# Shaping a minibinder for a DNA polymerase III epsilon family protein

The starting design was a helical minibinder of 66 residues, modelled against a DNA polymerase III epsilon subunit family protein from Bacillota.

Target sequence: MAYYNQRIHKGKSLIKNISDYTVIDIETTSLDSASGEILEISAIKVKNKQIVDTFSKLIKVNQEIGPFTTNLTGITNEMILNEGEDLIDVLISFSSFIENDIIIGHNVNFDINFLYDSMEENLGEALTNDYIDTLRLSRKILPTLAHHRLDDLIEYFNLNTRNLHRALNDCILTNEVYLNLCNLL

Starting binder sequence: MEARDLAELRAALEARRAAGLPDSSFTREEARSLKYAWLEYPDSPALRAAFRRYGSPEEMRFLFGR

Predicted starting complex, target first:
Amino acid sequence: MAYYNQRIHKGKSLIKNISDYTVIDIETTSLDSASGEILEISAIKVKNKQIVDTFSKLIKVNQEIGPFTTNLTGITNEMILNEGEDLIDVLISFSSFIENDIIIGHNVNFDINFLYDSMEENLGEALTNDYIDTLRLSRKILPTLAHHRLDDLIEYFNLNTRNLHRALNDCILTNEVYLNLCNLL
Amino acid sequence: MEARDLAELRAALEARRAAGLPDSSFTREEARSLKYAWLEYPDSPALRAAFRRYGSPEEMRFLFGR
């Protein structure tokens, strides 16, 4: 059997209150990075706790997506046809956007692993950035909360979900969750 | 996580299949809950059994890769 779990250059999971970072979120056709494809990469660059730049790209995939994936992601086959870009071009742009920033995300190992595997396969590059997982952080800071999904933390902190851009919504809300968690440190 | 949320999701899958409802019958919020529950607890025997019995082909590909 193939041996799949050797991301030897992967960065470290951190628990820190920092002010400069990039928040990421990806959408995929599967939770399994070996068989799935990345549909969309979204990110916001934060400096001094302020959003200073955004990244959002749809990616052309090899097969049409089904109604479950569309319902989950808000991404349609029409959007992919009209706006989807080449994976390698998007990965190059994404690599340039994140630089050496610490990456933040919710349950971010999913995103990091998918991106690590895609960048290694397509660019021959290792994704080495250290990262902060708001899931891990929230479990540490709010241990009595029953659930720590992004939606549970949005409710807990009473965050505003109205009028958010589809592609950047989860990045912006993850950033707000991170800021609120840091205030409780 | 937890066991109650997983049991509720399993019951929803069973009800959907029993009623012959389409794959799109989950709301976005329910689909996100499914995604995050699987990512947190991929070794849940109850969730795996529910999807093997009641899951659609697309849901099976999404969760298991095939």

The binder met the target mainly through its second and fourth helices. Its Phe26, Ala31, Leu34, Lys35 and Phe62 gathered around the target's Phe68 and Leu72, while its Trp38, Leu39, Phe62 and Leu63 lay against the target's Leu31. Nearby, the binder's Arg32 formed salt bridges with the target's Asp151 and Asp170.

Nothing was measured in the lab: the structures were computed, and every effect was judged by how a prediction model rated the interface. Each variant added one substitution to the best design so far and was compared with it.

## Glutamate 58 to arginine

The binder's Glu58, in the fourth helix, packed against the target's Gly66, Pro67 and Phe68 and hydrogen-bonded to the backbone of Gly66, Phe68 and Thr69. With arginine there, predicted affinity fell, and the starting design stayed.

The model could no longer place the binder with confidence. Backbone NH groups at the start of a helix, like this one in the target, welcome a carboxylate, and a positively charged hydrogen-bond donor was probably a poor substitute.

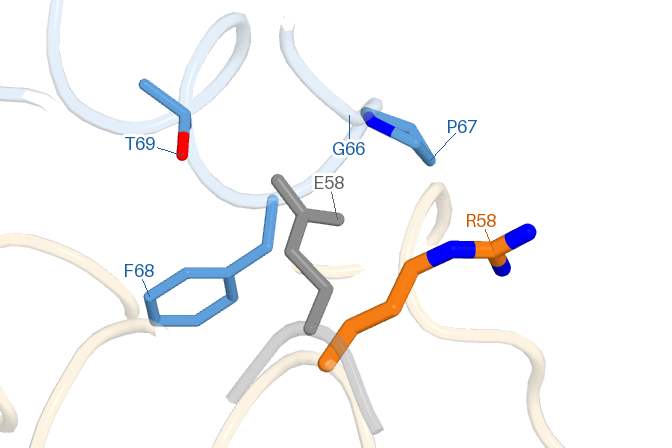
Glutamate 58 to arginine beside the target's Gly66, Pro67, Phe68 and Thr69, with the old side chain gray, the new one orange and target residues blue. Each close-up shows one of several predicted models, with close polar atoms joined by dashes; the text counts only contacts that most of the models share.

## Lysine 35 to aspartate

In the binder's second helix, Lys35 rested on the target's Leu72. The aspartate variant came out behind in the prediction and was dropped.

Its placement was also too uncertain to give reliable contacts. Lysine's hydrocarbon stem can cover a leucine, whereas aspartate would likely bring a charge close to that nonpolar surface.

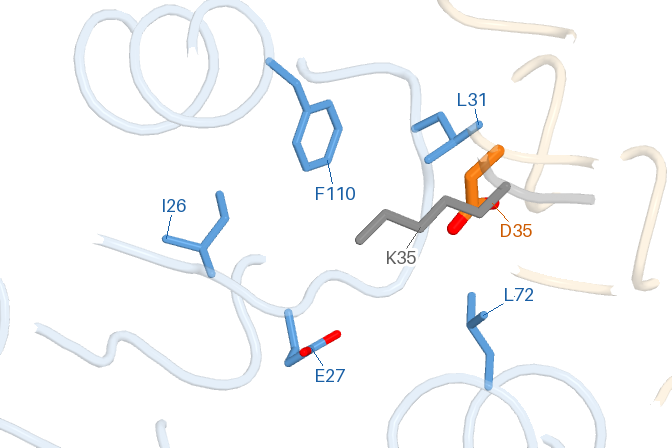
Lysine 35 to aspartate, with the target's Ile26, Glu27, Leu31, Leu72 and Phe110.

## Phenylalanine 64 to asparagine

Phe64, late in the binder's fourth helix, only grazed the target's Asp32. Asparagine was predicted to be helpful, and this variant became the best design so far.

Asn64 was just as peripheral, but contacts shifted elsewhere. The binder's Glu40 traded a salt bridge with the target's Arg139 for one with Arg149 and a hydrogen bond to His147. The binder's Asp23 gained a backbone hydrogen bond to the target's Asn71, while its Leu39 left the target's Phe110. The benefit may have come from this resettling.

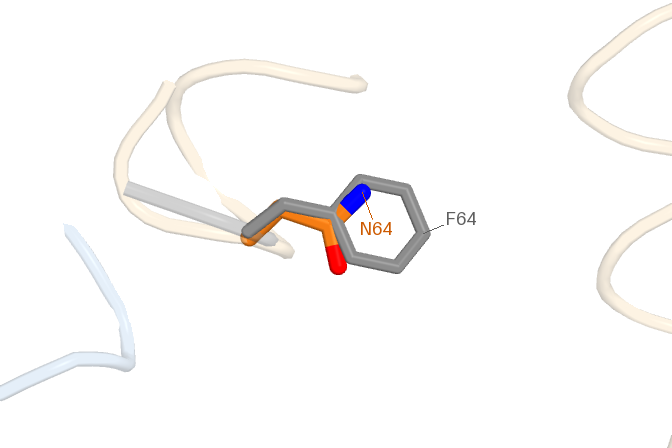
Phenylalanine 64 to asparagine, with no target residue close enough to be drawn.

## Arginine 28 to lysine

The binder's Arg28, in the second helix, now had a salt bridge with the target's Asp170 as well as a hydrogen bond to the backbone of Leu72. Lysine left predicted affinity about the same, so arginine stayed.

Lys28 lost both interactions and merely brushed the target's Asn71 and Leu72. Either they mattered little, or small gains elsewhere, such as the binder's Leu63 packing on the target's Leu31, offset the loss.

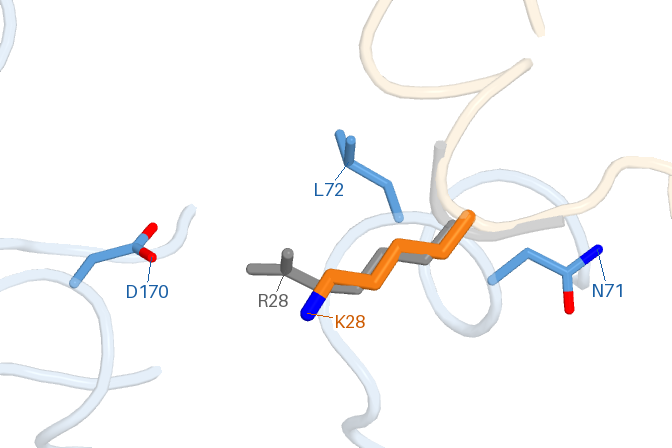
Arginine 28 to lysine, with the target's Asn71, Leu72 and Asp170.

## Methionine 1 to aspartate

At the binder's N terminus, Met1 lay against the target's Ala146 and His147. Aspartate was predicted to be harmless but brought no gain, and it was not kept.

Asp1 made no consistent contact with the target. Chain ends are often mobile, so the methionine's packing may have been worth little.

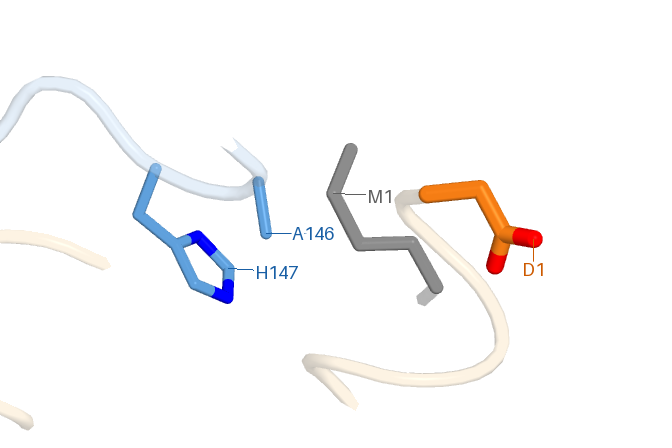
Methionine 1 to aspartate, with the target's Ala146 and His147.

## Phenylalanine 26 to tyrosine

From the loop before the second helix, the binder's Phe26 packed on the target's Phe68 and made a backbone hydrogen bond to Asn71. Predicted affinity rose sharply with tyrosine, which joined Asn64 in the best design so far.

Tyr26 kept the same contacts, and the binder's Glu40 added packing against the target's Arg149. The hydroxyl may suit a partly exposed position or steady the loop, but the contacts do not explain so large a gain.

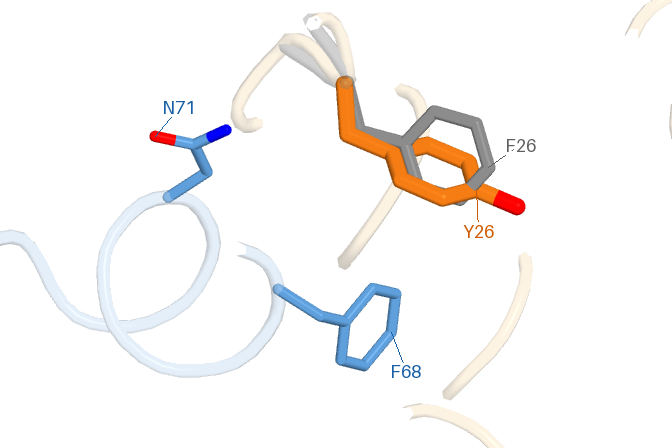
Phenylalanine 26 to tyrosine, with the target's Phe68 and Asn71.

## Serine 25 to lysine

Next door in the same loop, the binder's Ser25 was only just in reach of the target's Asn71. The lysine variant was far inferior by the score and was discarded.

Lys25 was equally marginal, while the binder's Arg28 lost its bonds to the target's Leu72 and Asp170. Those had been dispensable in the Lys28 variant, so they are an incomplete explanation. The long, charged side chain may have disturbed the loop that positions Tyr26.

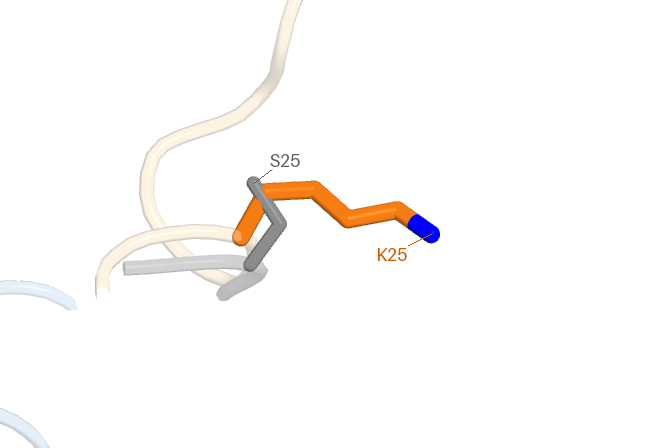
Serine 25 to lysine, with no target residue near enough to show.

## Aspartate 23 to glutamate

The binder's Asp23, also in this loop, packed against the target's Pro67 and Phe68 and made a backbone hydrogen bond to Asn71. Glutamate was predicted to be harmful, so aspartate remained.

Glu23 only skimmed those residues, and the binder's Glu58 lost a hydrogen bond to the target's Thr69. The charge was unchanged, which suggests that the extra methylene fitted the loop less well.

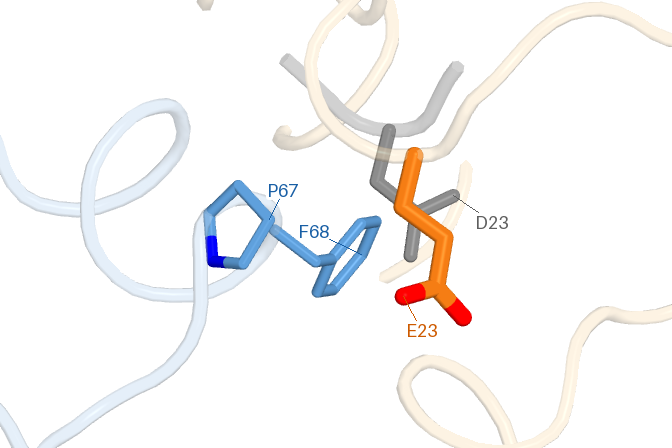
Aspartate 23 to glutamate, with the target's Pro67 and Phe68.

## Leucine 63 to methionine

By this stage, Leu63 in the binder's fourth helix made only glancing contact with the target's Leu31. Methionine came out ahead in the prediction and was carried forward with Tyr26 and Asn64.

Met63 packed on the target's Phe68. Its unbranched, flexible side chain could probably reach an aromatic surface that leucine could not.

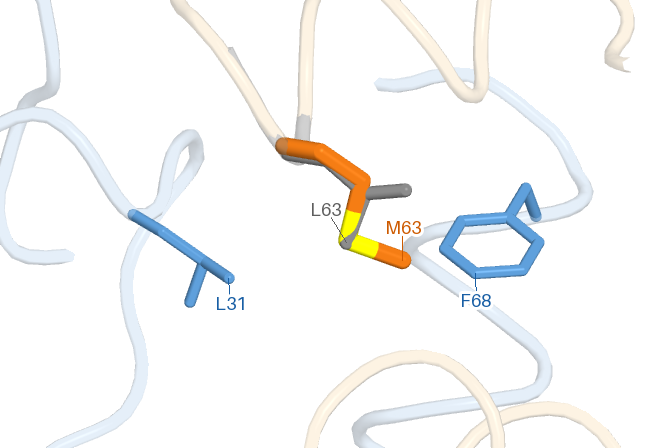
Leucine 63 to methionine, with the target's Leu31 and Phe68.

## Phenylalanine 62 to threonine

The binder's Phe62, in the fourth helix, nestled among the target's Thr29, Ser30, Leu31, Phe68 and Leu72, with its backbone hydrogen-bonded to Ser30 and Leu31. Threonine sent predicted affinity steeply down and was rejected.

Thr62 had no lasting contact with the target, and the binder shifted, its Asp23 leaving the target's Pro67, Phe68 and Asn71. The ring had apparently been an anchor between the target's loop and helix, in a space a small polar side chain could not fill.

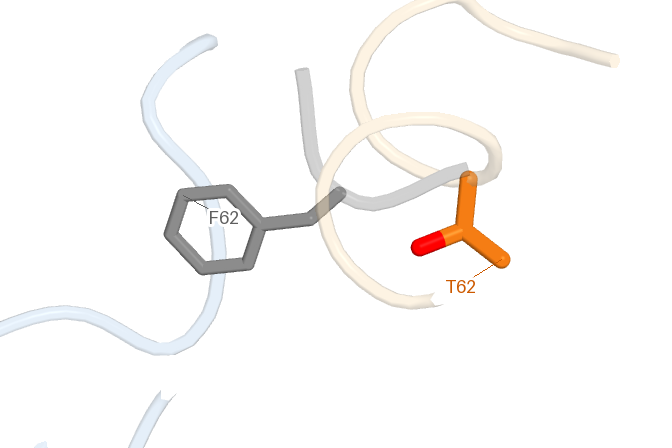
Phenylalanine 62 to threonine, with the old binder laid onto the new pose and no target residue close enough to be drawn.

## Lysine 35 to asparagine

The binder's Lys35 now lay across both Leu31 and Leu72 of the target. With asparagine, the design came out far behind in the prediction, and lysine was retained.

Asn35 kept Leu72 but lost Leu31. The binder's Arg28 also lost its salt bridge, and new hydrogen bonds from its Tyr36 to the target's Asp151 did not compensate. Since aspartate and neutral asparagine both fared worse, negative charge alone cannot be the cause. Lysine's long stem, its positive tip or both probably mattered.

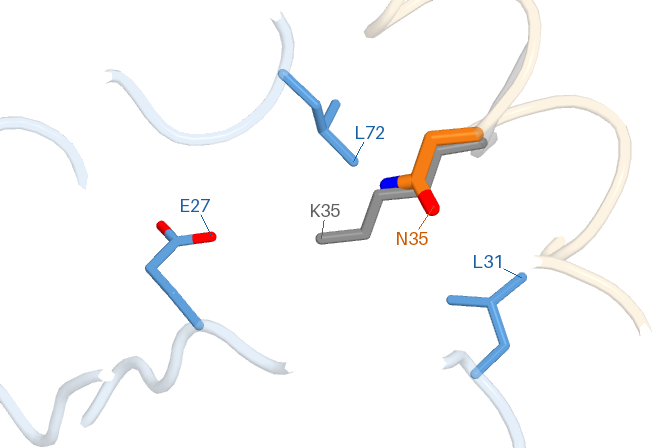
Lysine 35 to asparagine, with the target's Glu27, Leu31 and Leu72.

## Arginine 28 to lysine, alongside Tyr26 and Met63

In this newer background, the binder's Arg28 still bonded to the target's Leu72 backbone and Asp170. The prediction put lysine about level with it, and the design was left unchanged.

Lys28 again sat at the fringe of the target's Asn71 and Leu72. This time no other contacts appeared, strengthening the inference that arginine's bonds contributed little.

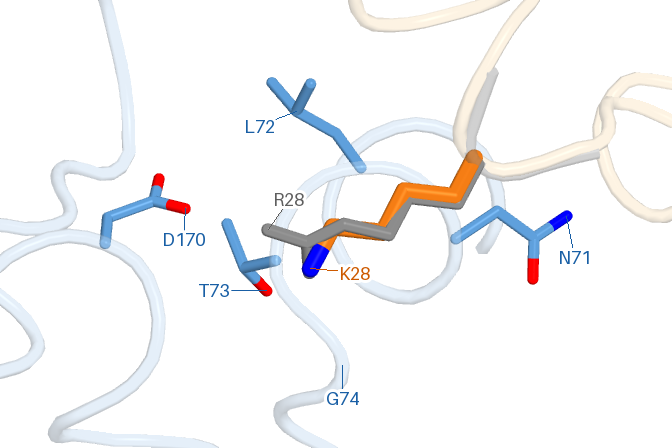
Arginine 28 to lysine, with the target's Asn71, Leu72, Thr73, Gly74 and Asp170.

## Glutamate 59 to aspartate

Glu59, in the binder's fourth helix, leaned on the target's Phe68. Shortening it to aspartate lowered predicted affinity, and the variant was set aside.

Asp59 hardly reached the ring, and the neighbouring Glu58 lost its hydrogen bond to the backbone of the target's Thr69. Glutamate's nonpolar stem had probably been the useful part.

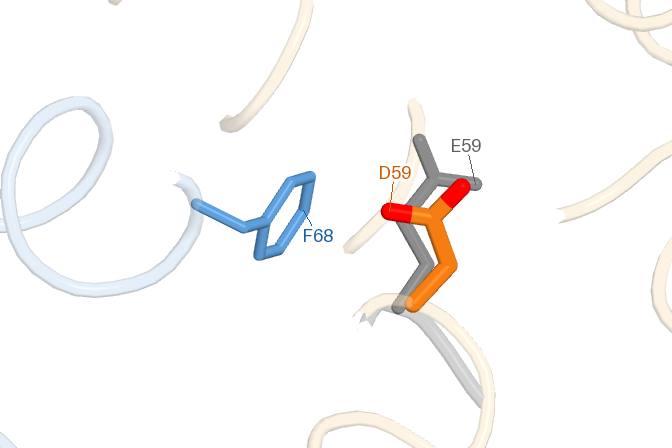
Glutamate 59 to aspartate, with the target's Phe68.

## Glutamate 59 to leucine

The next variant replaced the same glutamate, still resting on the target's Phe68, with leucine. It was superior by the score and became the best design so far.

Leu59 packed on Phe68, likely offering a better nonpolar surface without a charge beside the ring. The gain came even though the binder's Asp23 and Leu34 stopped packing on Phe68, and Asp23 on Pro67.

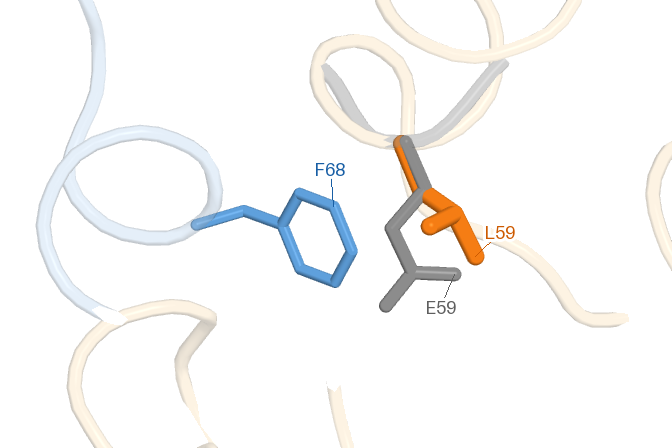
Glutamate 59 to leucine, with the target's Phe68.

## Glycine 65 to arginine

In the binder's C-terminal tail, Gly65 made a backbone hydrogen bond to the target's Ser30. Arginine was predicted to be harmful and was not adopted.

Arg65 formed no stable contact, and the binder's Arg61 also lost its backbone bond to Ser30, although Asn64 picked up the target's Asp32 and Ser35. Glycine can take backbone angles that other residues resist, which may have let the tail fit.

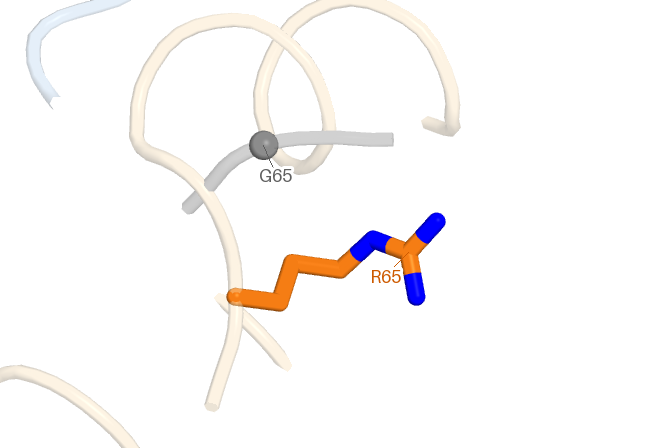
Glycine 65 to arginine, with the old binder laid onto the new pose and no target residue within drawing range.

## Leucine 59 to tyrosine

The binder's recently added Leu59 sat against the target's Phe68. Predicted affinity fell a long way with tyrosine, so leucine stayed.

Tyr59 still packed on Phe68, and the binder's Leu34 regained its contact there, so the contacts do not account for the drop. Taken with the other variants, it suggests that position 59 prefers a medium-sized nonpolar side chain, with aspartate too short and polar and tyrosine perhaps too bulky.

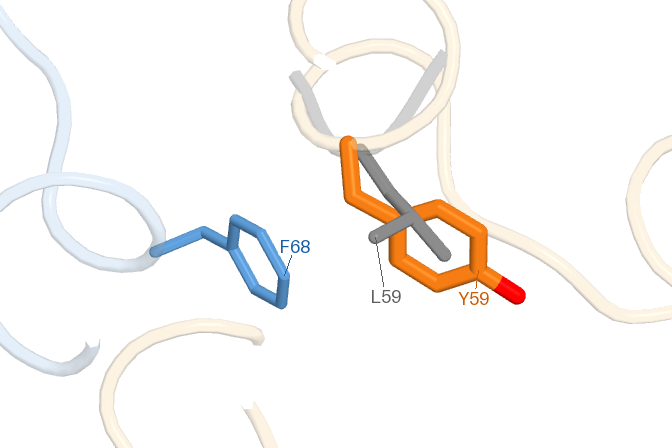
Leucine 59 to tyrosine, with the target's Phe68.

## The final design

The best design overall combined phenylalanine 26 to tyrosine, glutamate 59 to leucine, leucine 63 to methionine and phenylalanine 64 to asparagine. It came out far ahead of the start in the prediction, with a confidently modelled interface.

Final binder sequence: MEARDLAELRAALEARRAAGLPDSSYTREEARSLKYAWLEYPDSPALRAAFRRYGSPELMRFMNGR

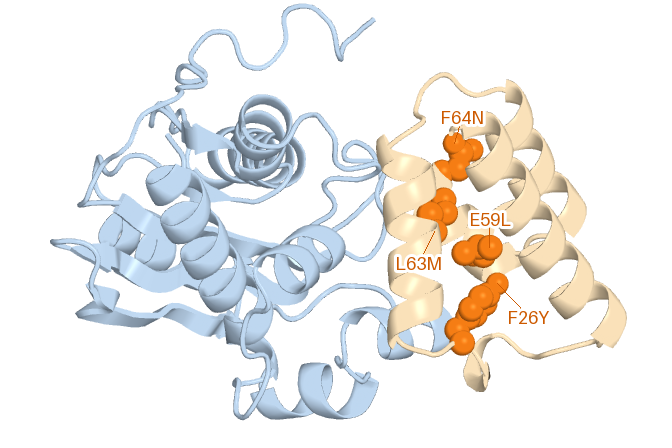
The whole final complex, with the target pale blue, the binder pale orange and side chains that differ from the start as orange spheres.

## What this target wants from a binder

The predictions favor close coverage of the target's Phe68, Leu72 and Leu31. On the binder, that means phenylalanine at 62 as the anchor, lysine at 35 across the leucines, and tyrosine at 26, leucine at 59 and methionine at 63 around Phe68. They also favor glutamate at 58 to meet the backbone at the start of the target's helix.

Around that core, the predictions prefer Asp23 and Ser25 in the binder's loop, Asn64 over phenylalanine, and Gly65 in the tail. Positions 1 and 28 tolerated the substitutions tried, while Arg32's salt bridges persisted but were never tested.

The predictions argue against short polar residues at 35, 59 or 62, arginine at 58 or 65, longer side chains at 23 or 25, and tyrosine at 59.